# Side-chain swaps in a nanobody against an ATP synthase subunit

The target was the F0F1-type ATP synthase membrane subunit b/b from Anoxybacillus, possibly a single domain of it.

Target sequence: MNSYAGDMDEIQKRTEELLTLLVKDGVAYEEQYLKQAVEQLARVVYDLTVVVLNEHIDRETTLQATKTKMKITCNLLENG

Starting nanobody, numbered sequentially rather than by an antibody scheme: QVKLEESGGGLVQAGGSLRLSCAASGSTSSIYAMGWFRQAPGKEREFVADISLKLGSIYYADSVKGRFTIYRDNYKNTVYLQMNSLKPEDTAVYYCNAWVLRPPPYYWGQGTQVTVSS

The predicted pose of the binder on its target:
Amino acid sequence: MNSYAGDMDEIQKRTEELLTLLVKDGVAYEEQYLKQAVEQLARVVYDLTVVVLNEHIDRETTLQATKTKMKITCNLLENG
Amino acid sequence: QVKLEESGGGLVQAGGSLRLSCAASGSTSSIYAMGWFRQAPGKEREFVADISLKLGSIYYADSVKGRFTIYRDNYKNTVYLQMNSLKPEDTAVYYCNAWVLRPPPYYWGQGTQVTVSS
Repeated sequence: MNSYAGDMDEIQKRTEELLTLLVKDGVAYEEQYLKQAVEQLARVVYDLTVVVLNEHIDRETTLQATKTKMKITCNLLENG
Repeated sequence: QVKLEESGGGLVQAGGSLRLSCAASGSTSSIYAMGWFRQAPGKEREFVADISLKLGSIYYADSVKGRFTIYRDNYKNTVYLQMNSLKPEDTAVYYCNAWVLRPPPYYWGQGTQVTVSS
């Protein structure tokens, strides 16, 4: 069964994808899509700090939801 | 703390529609966003839709975009998921979710079964 480490790996890979998207030449982003991407990233950072700081939290369920926010973020920058 | 109660699930034919509701109670001022996840048997829980109650931003999974609409009641801590053009692959238990700015950040409802028959 997939574990906490697998979800963290996916978040890391999506972060690498995000940075790659941001450095592409000739891409313009609508301000609203950038604001939405920032909102989702802030929520990802919050989730990760909670996971690190709290020994008794359900890390697997939390990170299953968190990795989805990274996918949404990449889609916003890819399509906008 | 936050409590979530889902309703509106059921059995519907492919191509049909359902509306799910989720009412939040308790410490609702701490809720930043509400949304829906779903879980089919043998699969991981997957994101469906999310709405930020603070910024009004709305997000959908690619698999439901154009068919599902999430919206909120401005006078209640209630969100709705209007599901149109339903397909058998939409069959799952749908869980309401609240994301809050306190650990733990995720609160979940008990789930409501949606079954789409061909």

All structures and binding effects described here came from computer prediction, not from experiments.

## S57E and Y106L

The binder's Ser57, in CDR2, hydrogen-bonded to target Glu39. Its Tyr106, in CDR3, hydrogen-bonded to target Asp47 and Lys69 and rested against Asp47, Thr62 and Ala65. Computed binding fell sharply, and the mutant could not be placed reliably. Either swap could have been responsible: glutamate would repel Glu39, and leucine's side chain cannot form hydrogen bonds.

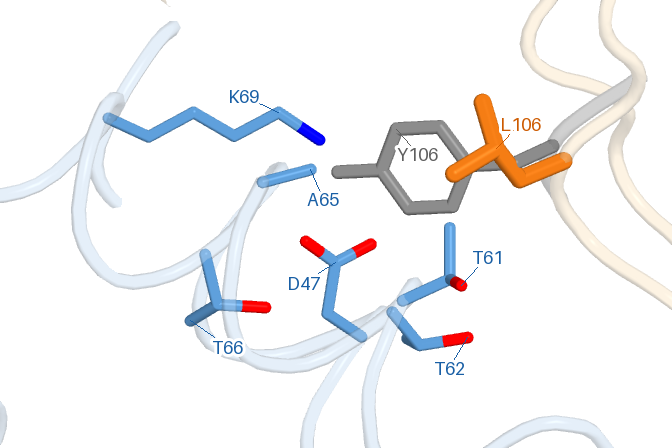
Y106L near target Asp47, Thr62, Ala65 and Lys69, with the old side chain gray, the new one orange and target residues blue. Throughout, dashed lines are the polar contacts of just the one model drawn; a bond that most other predictions lack is treated as absent in the text.

## Y59M

In CDR2, Tyr59 lay against target Gln36, Gln40 and Ile72 and hydrogen-bonded to Glu39. The mutant was predicted to bind worse. Methionine kept the packing and reached target Leu76, but in this setting that apparently did not repay the lost hydrogen bond.

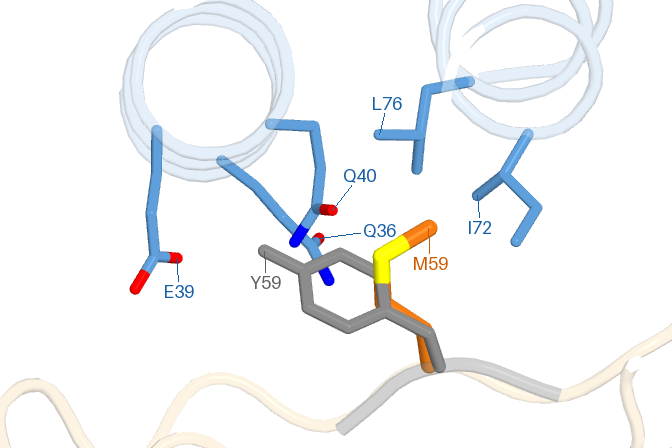
Y59M among target Gln36, Glu39, Gln40, Ile72 and Leu76.

## Y32N and L101M

The binder's Tyr32, in CDR1, hydrogen-bonded to target Glu39 and packed against it and Arg43, while Leu101 bonded through its backbone to target Tyr46. The calculation disfavored the pair. Met101 preserved the backbone bond, but Asn32 made no lasting contact, so the shortened side chain at 32 was the likelier cause.

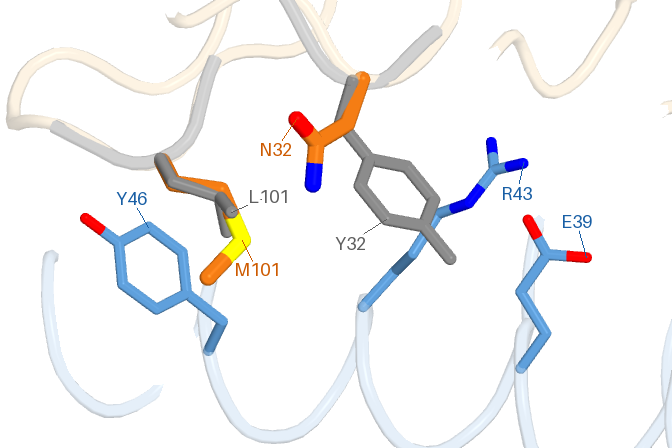
Y32N and L101M with target Glu39, Arg43 and Tyr46.

## Y32D and S57V

Both original residues hydrogen-bonded to target Glu39, and Tyr32 also covered Arg43. This mutant was less likely to bind, by the model. Asp32 lost touch with the target and Val57 only leaned on target Gln36. Removing two hydroxyl partners of Glu39 probably hurt.

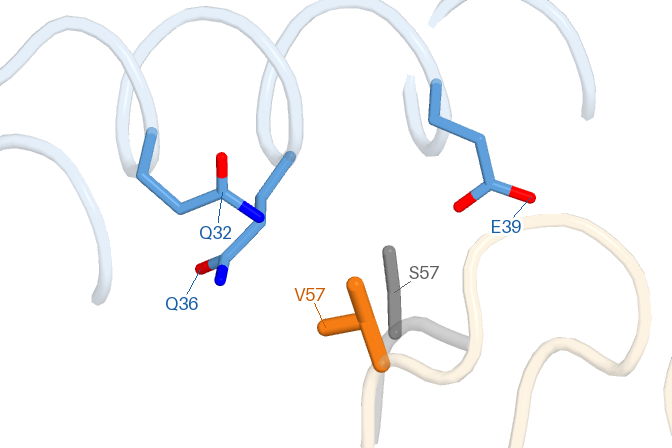
S57V beside target Gln32, Gln36 and Glu39.

## Y59F and Y106K

These swaps replaced the tyrosine bonded to target Glu39 and the one bonded to Asp47 and Lys69. They were predicted to be strongly deleterious, and no dependable binding position emerged. Phenylalanine lacks the hydroxyl, while lysine gives up the ring and adds charge, but their effects could not be separated.

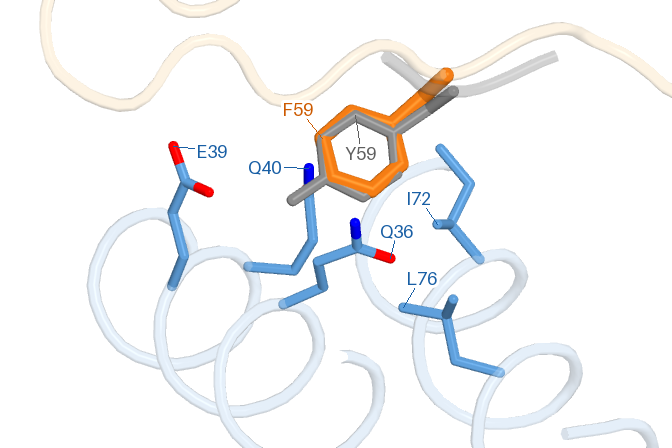
Y59F near target Gln36, Glu39, Gln40 and Ile72.

## I58R and P103R

The binder's Ile58 had no persistent target contact, and Pro103 sat on target Val50. Computed binding went up, and this mutant became the parent sequence. Arg58 remained out of contact, and Arg103 only grazed target Val50, Leu53 and Asn54. In the framework, Phe37 gained target Thr61, while Glu44 traded a salt bridge with target Lys67 for a hydrogen bond to Gln64. A shifted fit may have helped, though neither arginine's contacts explained the gain.

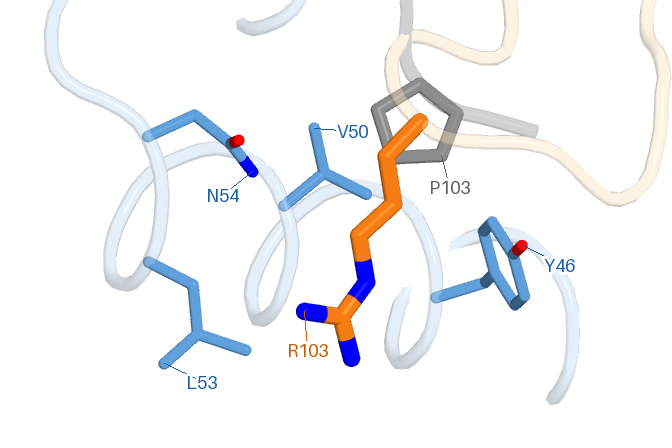
P103R near target Tyr46, Val50, Leu53 and Asn54.

## Y59M with Arg58 and Arg103

In the new parent sequence, Tyr59 retained its earlier contacts and also bonded to the backbone of target Gln36. This time the calculation favored methionine, and the swap was carried forward. Met59 packed against target Gln40, Lys69 and Ile72. The binder's Arg45 reached target Thr61, and Phe47 and Arg58 formed backbone hydrogen bonds with target Gln64 and Gln36, respectively. A flexible side chain perhaps let this version settle more closely. A swap's value can depend on the surrounding sequence.

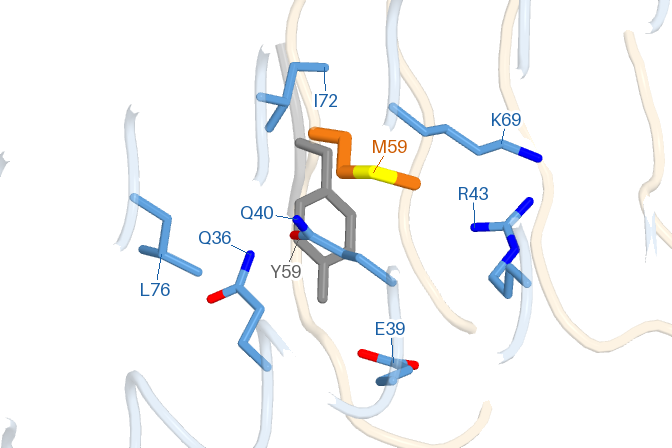
Y59M among target Gln36, Gln40, Lys69 and Ile72.

## Y32M and P105A

Tyr32 engaged target Glu39 and Arg43, and Pro105 rested on target Tyr46 and Val50. The mutant was predicted to bind far worse, with no trustworthy arrangement of the complex. Losing the tyrosine hydroxyl, loosening CDR3 by removing a proline, or both could have been the cause.

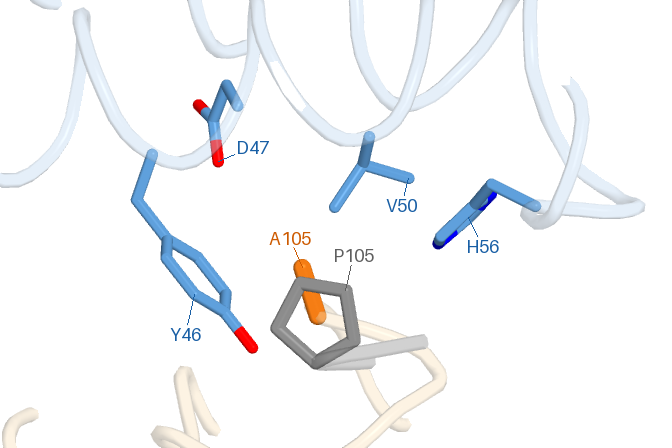
P105A beside target Tyr46, Asp47 and Val50.

## A33Q and M59Q

The binder's Ala33 only brushed target Arg43, while Met59 contacted Gln40, Lys69 and Ile72. Computed binding dropped steeply. Gln33 hydrogen-bonded to Arg43 and Gln59 to target Gln36, but the binder lost Tyr32's packing on Arg43 and the Phe37 and Arg45 contacts with target Thr61. The new bonds seemingly came at the expense of overall fit.

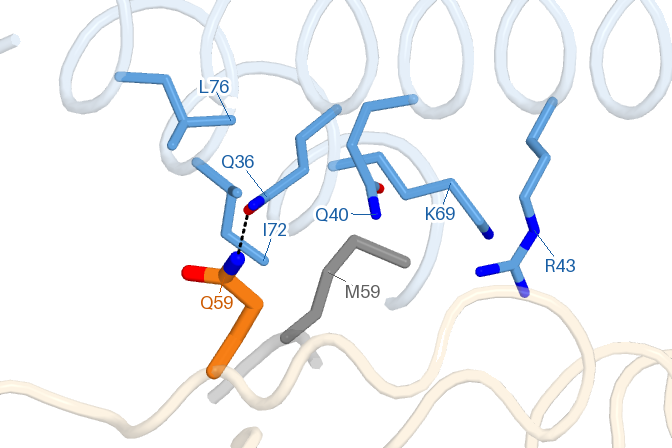
M59Q among target Gln36, Gln40, Lys69 and Ile72.

## L55E

Leu55, in CDR2, lay against target Lys35 and Glu39. The calculation strongly disfavored this swap. Glu55 formed a salt bridge with Lys35, yet the binder's Ser52 and Ser57 both lost their hydrogen bonds to Glu39. Leucine probably suited the hydrocarbon stems of these oppositely charged target residues, whereas a charged replacement would attract one and repel the other.

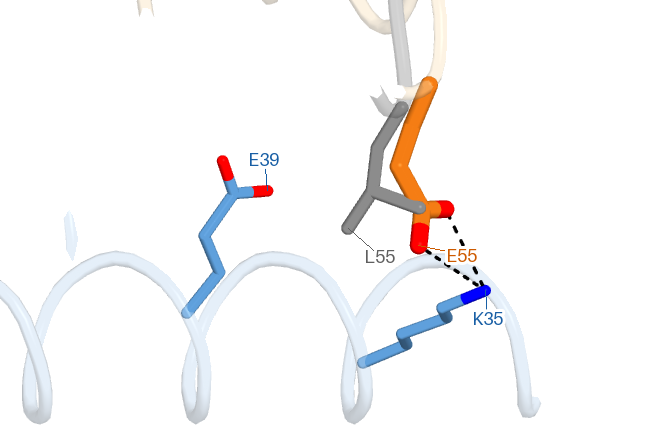
L55E next to target Lys35 and Glu39.

## Y106R

Tyr106 hydrogen-bonded to target Asp47 and Lys69 and packed on Asp47 and Thr62. With this swap alone, the mutant was much less likely to bind, by the model. Arginine made a salt bridge with Asp47 but approached the like-charged target Arg43 and lost the packing. The site appeared to need a neutral ring with a hydrogen-bonding tip.

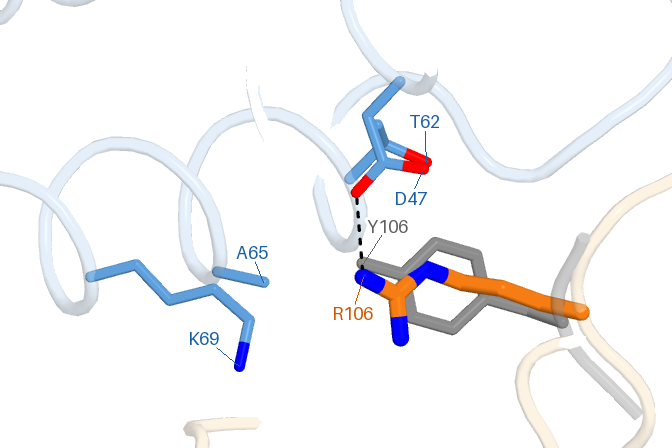
Y106R near target Asp47, Thr62, Ala65 and Lys69.

## V100T

Val100, in CDR3, made only glancing contact with target Tyr46. The swap was predicted to be roughly neutral and was not kept. Threonine, similar in shape, touched Tyr46 just as lightly.

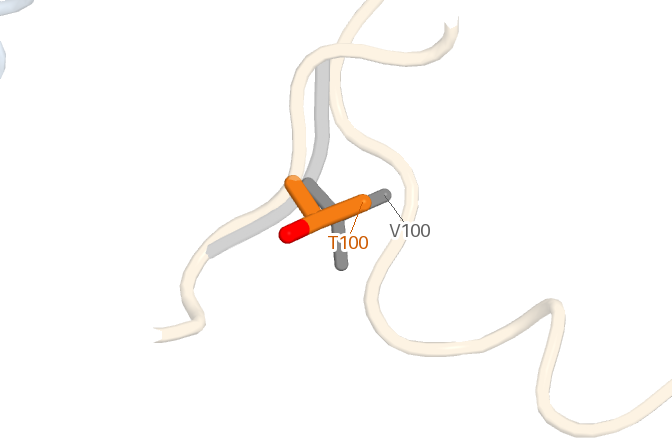
V100T, with no target residue near enough to draw.

## S57T and M59Y

Ser57 touched target Gln36 and bonded to Glu39, and Met59 lay against Gln40, Lys69 and Ile72. Predicted binding was far worse. Thr57 kept serine's contacts and Tyr59 regained its hydrogen bonds, but the binder's Phe37 and Arg45 left target Thr61, and Phe47 lost its bond to Gln64. Undoing the favorable Y59M probably explained part of the decline, and threonine's extra methyl may have added to it.

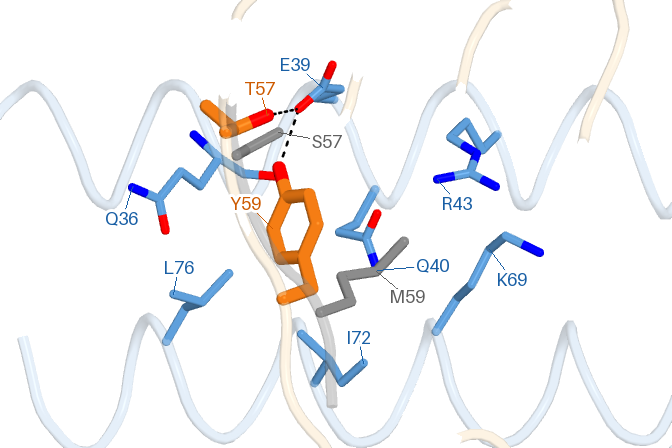
M59Y and S57T with target Gln36, Glu39, Gln40 and Ile72.

## R58K

The binder's Arg58 hydrogen-bonded to target Gln36 through its backbone. Computed binding hardly moved, and arginine stayed. Lysine preserved both the charge and the bond, which needed no side-chain atoms.

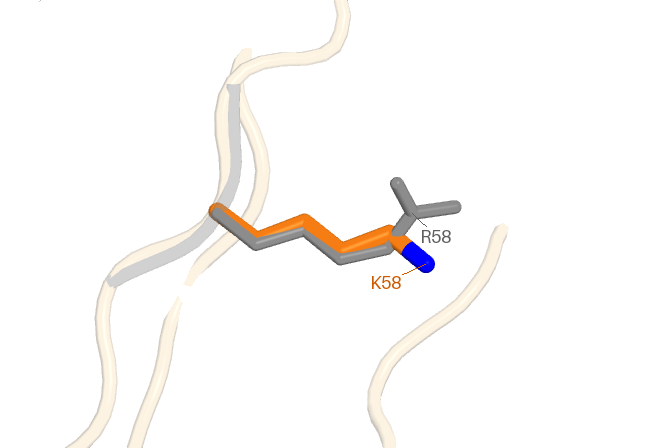
R58K, with no target residue within drawing range.

## L55K and R103P

Leu55 packed against target Lys35 and Glu39, while Arg103 skimmed Tyr46, Val50 and Leu53. The combination was predicted to be highly deleterious. Pro103 settled on target Val50 and Asn54, but Lys55 held no steady contact, and the binder's Phe37 and Arg45 again left target Thr61. Repulsion from Lys35 was plausible, though restoring proline may also have contributed.

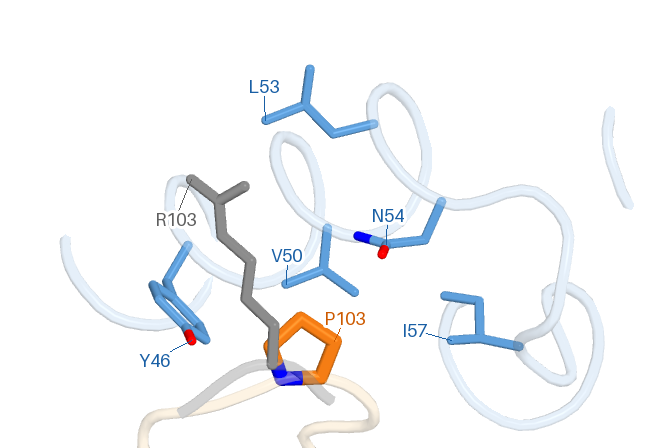
R103P near target Val50, Leu53 and Asn54.

## M59I and Y106S

Met59 contacted target Gln40, Lys69 and Ile72, and Tyr106 engaged Asp47, Thr62 and Lys69. Computed binding went down a long way. Ile59 missed Lys69, Ser106 scarcely reached Thr62, and the binder's Tyr32 lost its bond to target Glu39. Serine was probably too short to put its hydroxyl where tyrosine's had been, although isoleucine could have shared the blame.

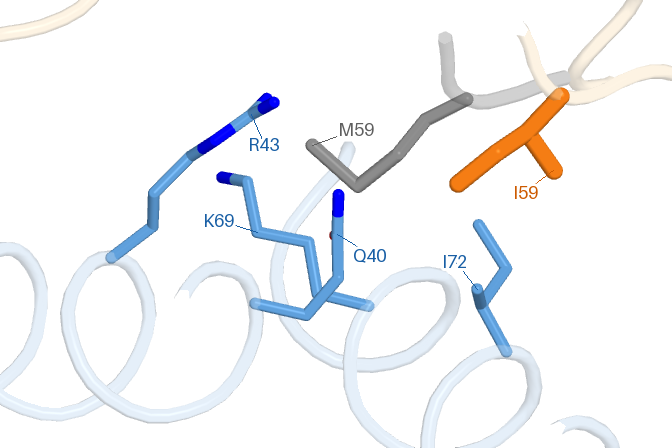
M59I among target Gln40, Arg43, Lys69 and Ile72.

## W99I and P105G

In CDR3, Trp99 covered target Arg43 and Tyr46 and hydrogen-bonded to Asp47, while Pro105 lay on Tyr46 and Val50. The mutant was predicted to bind worse. Ile99 kept only Tyr46, and Gly105 merely grazed proline's former partners. Both swaps removed packing surface, and isoleucine could not replace tryptophan's ring NH, which together likely accounted for the loss.

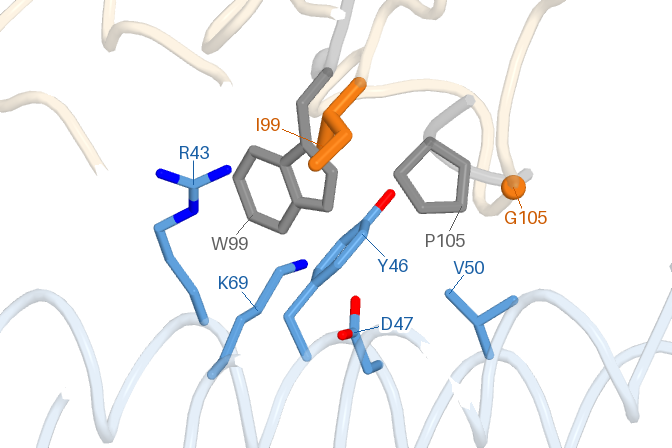
W99I and P105G with target Arg43, Tyr46, Asp47 and Val50.

## S29F and V100T

Ser29, in CDR1, had no regular target contact, and Val100 lightly touched target Tyr46. The pair was predicted to be beneficial and entered the parent sequence. Thr100 formed a backbone hydrogen bond with Tyr46, Met59 gained target Arg43, and Tyr106 gained Val50, though a few other contacts lapsed. Because V100T alone had been neutral, Phe29 seemed to matter, by itself or with Thr100. It made no steady contact, so its role remained unexplained.

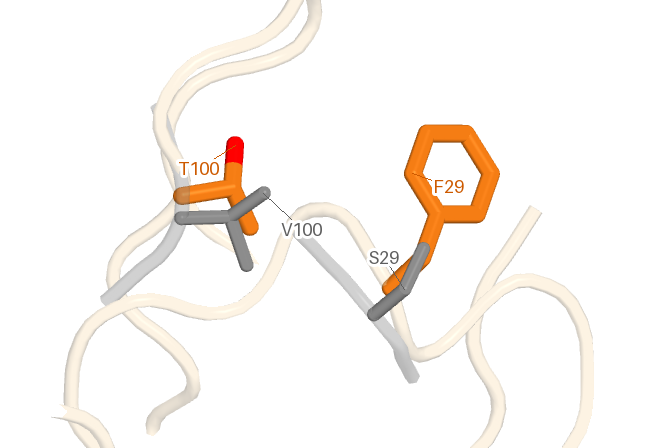
V100T and S29F, with no target residue close enough to show.

## Y106V

Tyr106 now hydrogen-bonded to target Asp47 and packed against Val50 and Thr62. The calculation heavily disfavored valine and found no reliable complex. A short, nonpolar side chain presumably could neither span this patch nor bond to Asp47.

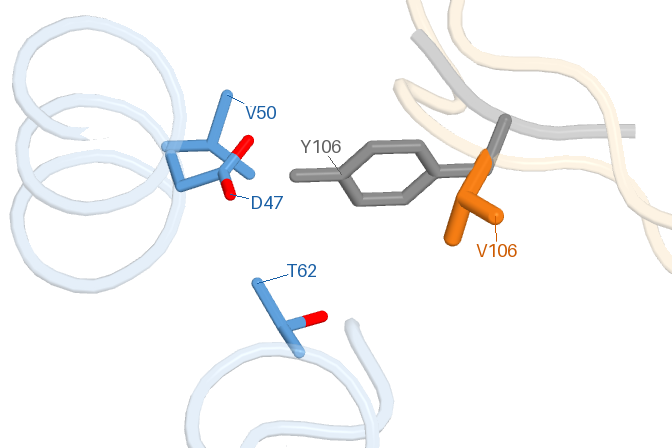
Y106V beside target Asp47, Val50 and Thr62.

## The resulting design and the target's preferences

The best design carried S29F, I58R, Y59M, V100T and P103R. It was predicted to bind far better than the starting nanobody, with a confidently modelled interface.

Final sequence: QVKLEESGGGLVQAGGSLRLSCAASGSTFSIYAMGWFRQAPGKEREFVADISLKLGSRMYADSVKGRFTIYRDNYKNTVYLQMNSLKPEDTAVYYCNAWTLRRPPYYWGQGTQVTVSS

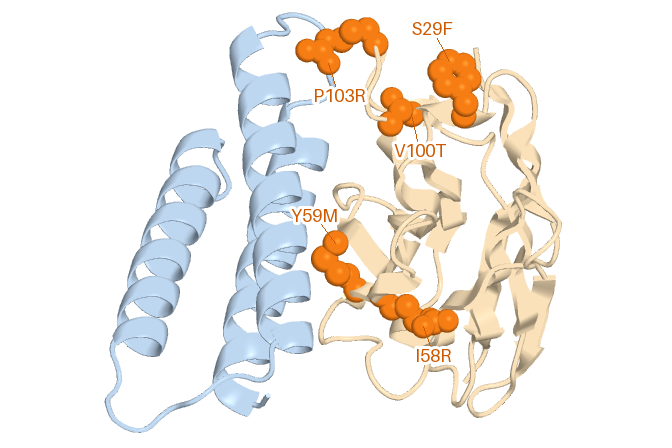
The final complex, with the target pale blue, the binder pale orange and side chains differing from the start as orange spheres.

The predictions favored neutral hydrogen-bonding groups facing the acidic residues on the target's helices: binder Tyr32 and Ser57 at Glu39, and Trp99 and Tyr106 at Asp47. The aromatic rings also supplied packing, and every mutant lacking Tyr106 fared much worse. Binder Asp50, never varied, paired with target Arg43.

The model preferred nonpolar leucine at binder position 55 and, once Arg58 and Arg103 were present, flexible methionine at 59. Position 58 accepted either arginine or lysine. Pro105 covered target Val50, though it was never changed alone. Framework packing by Phe37 and Arg45 on target Thr61 accompanied the better designs, as did Phe29 with Thr100.

The calculations argued against shrinking the interface aromatics, putting charge at binder positions 55 or 106, and buying a new salt bridge or hydrogen bond at the cost of existing packing.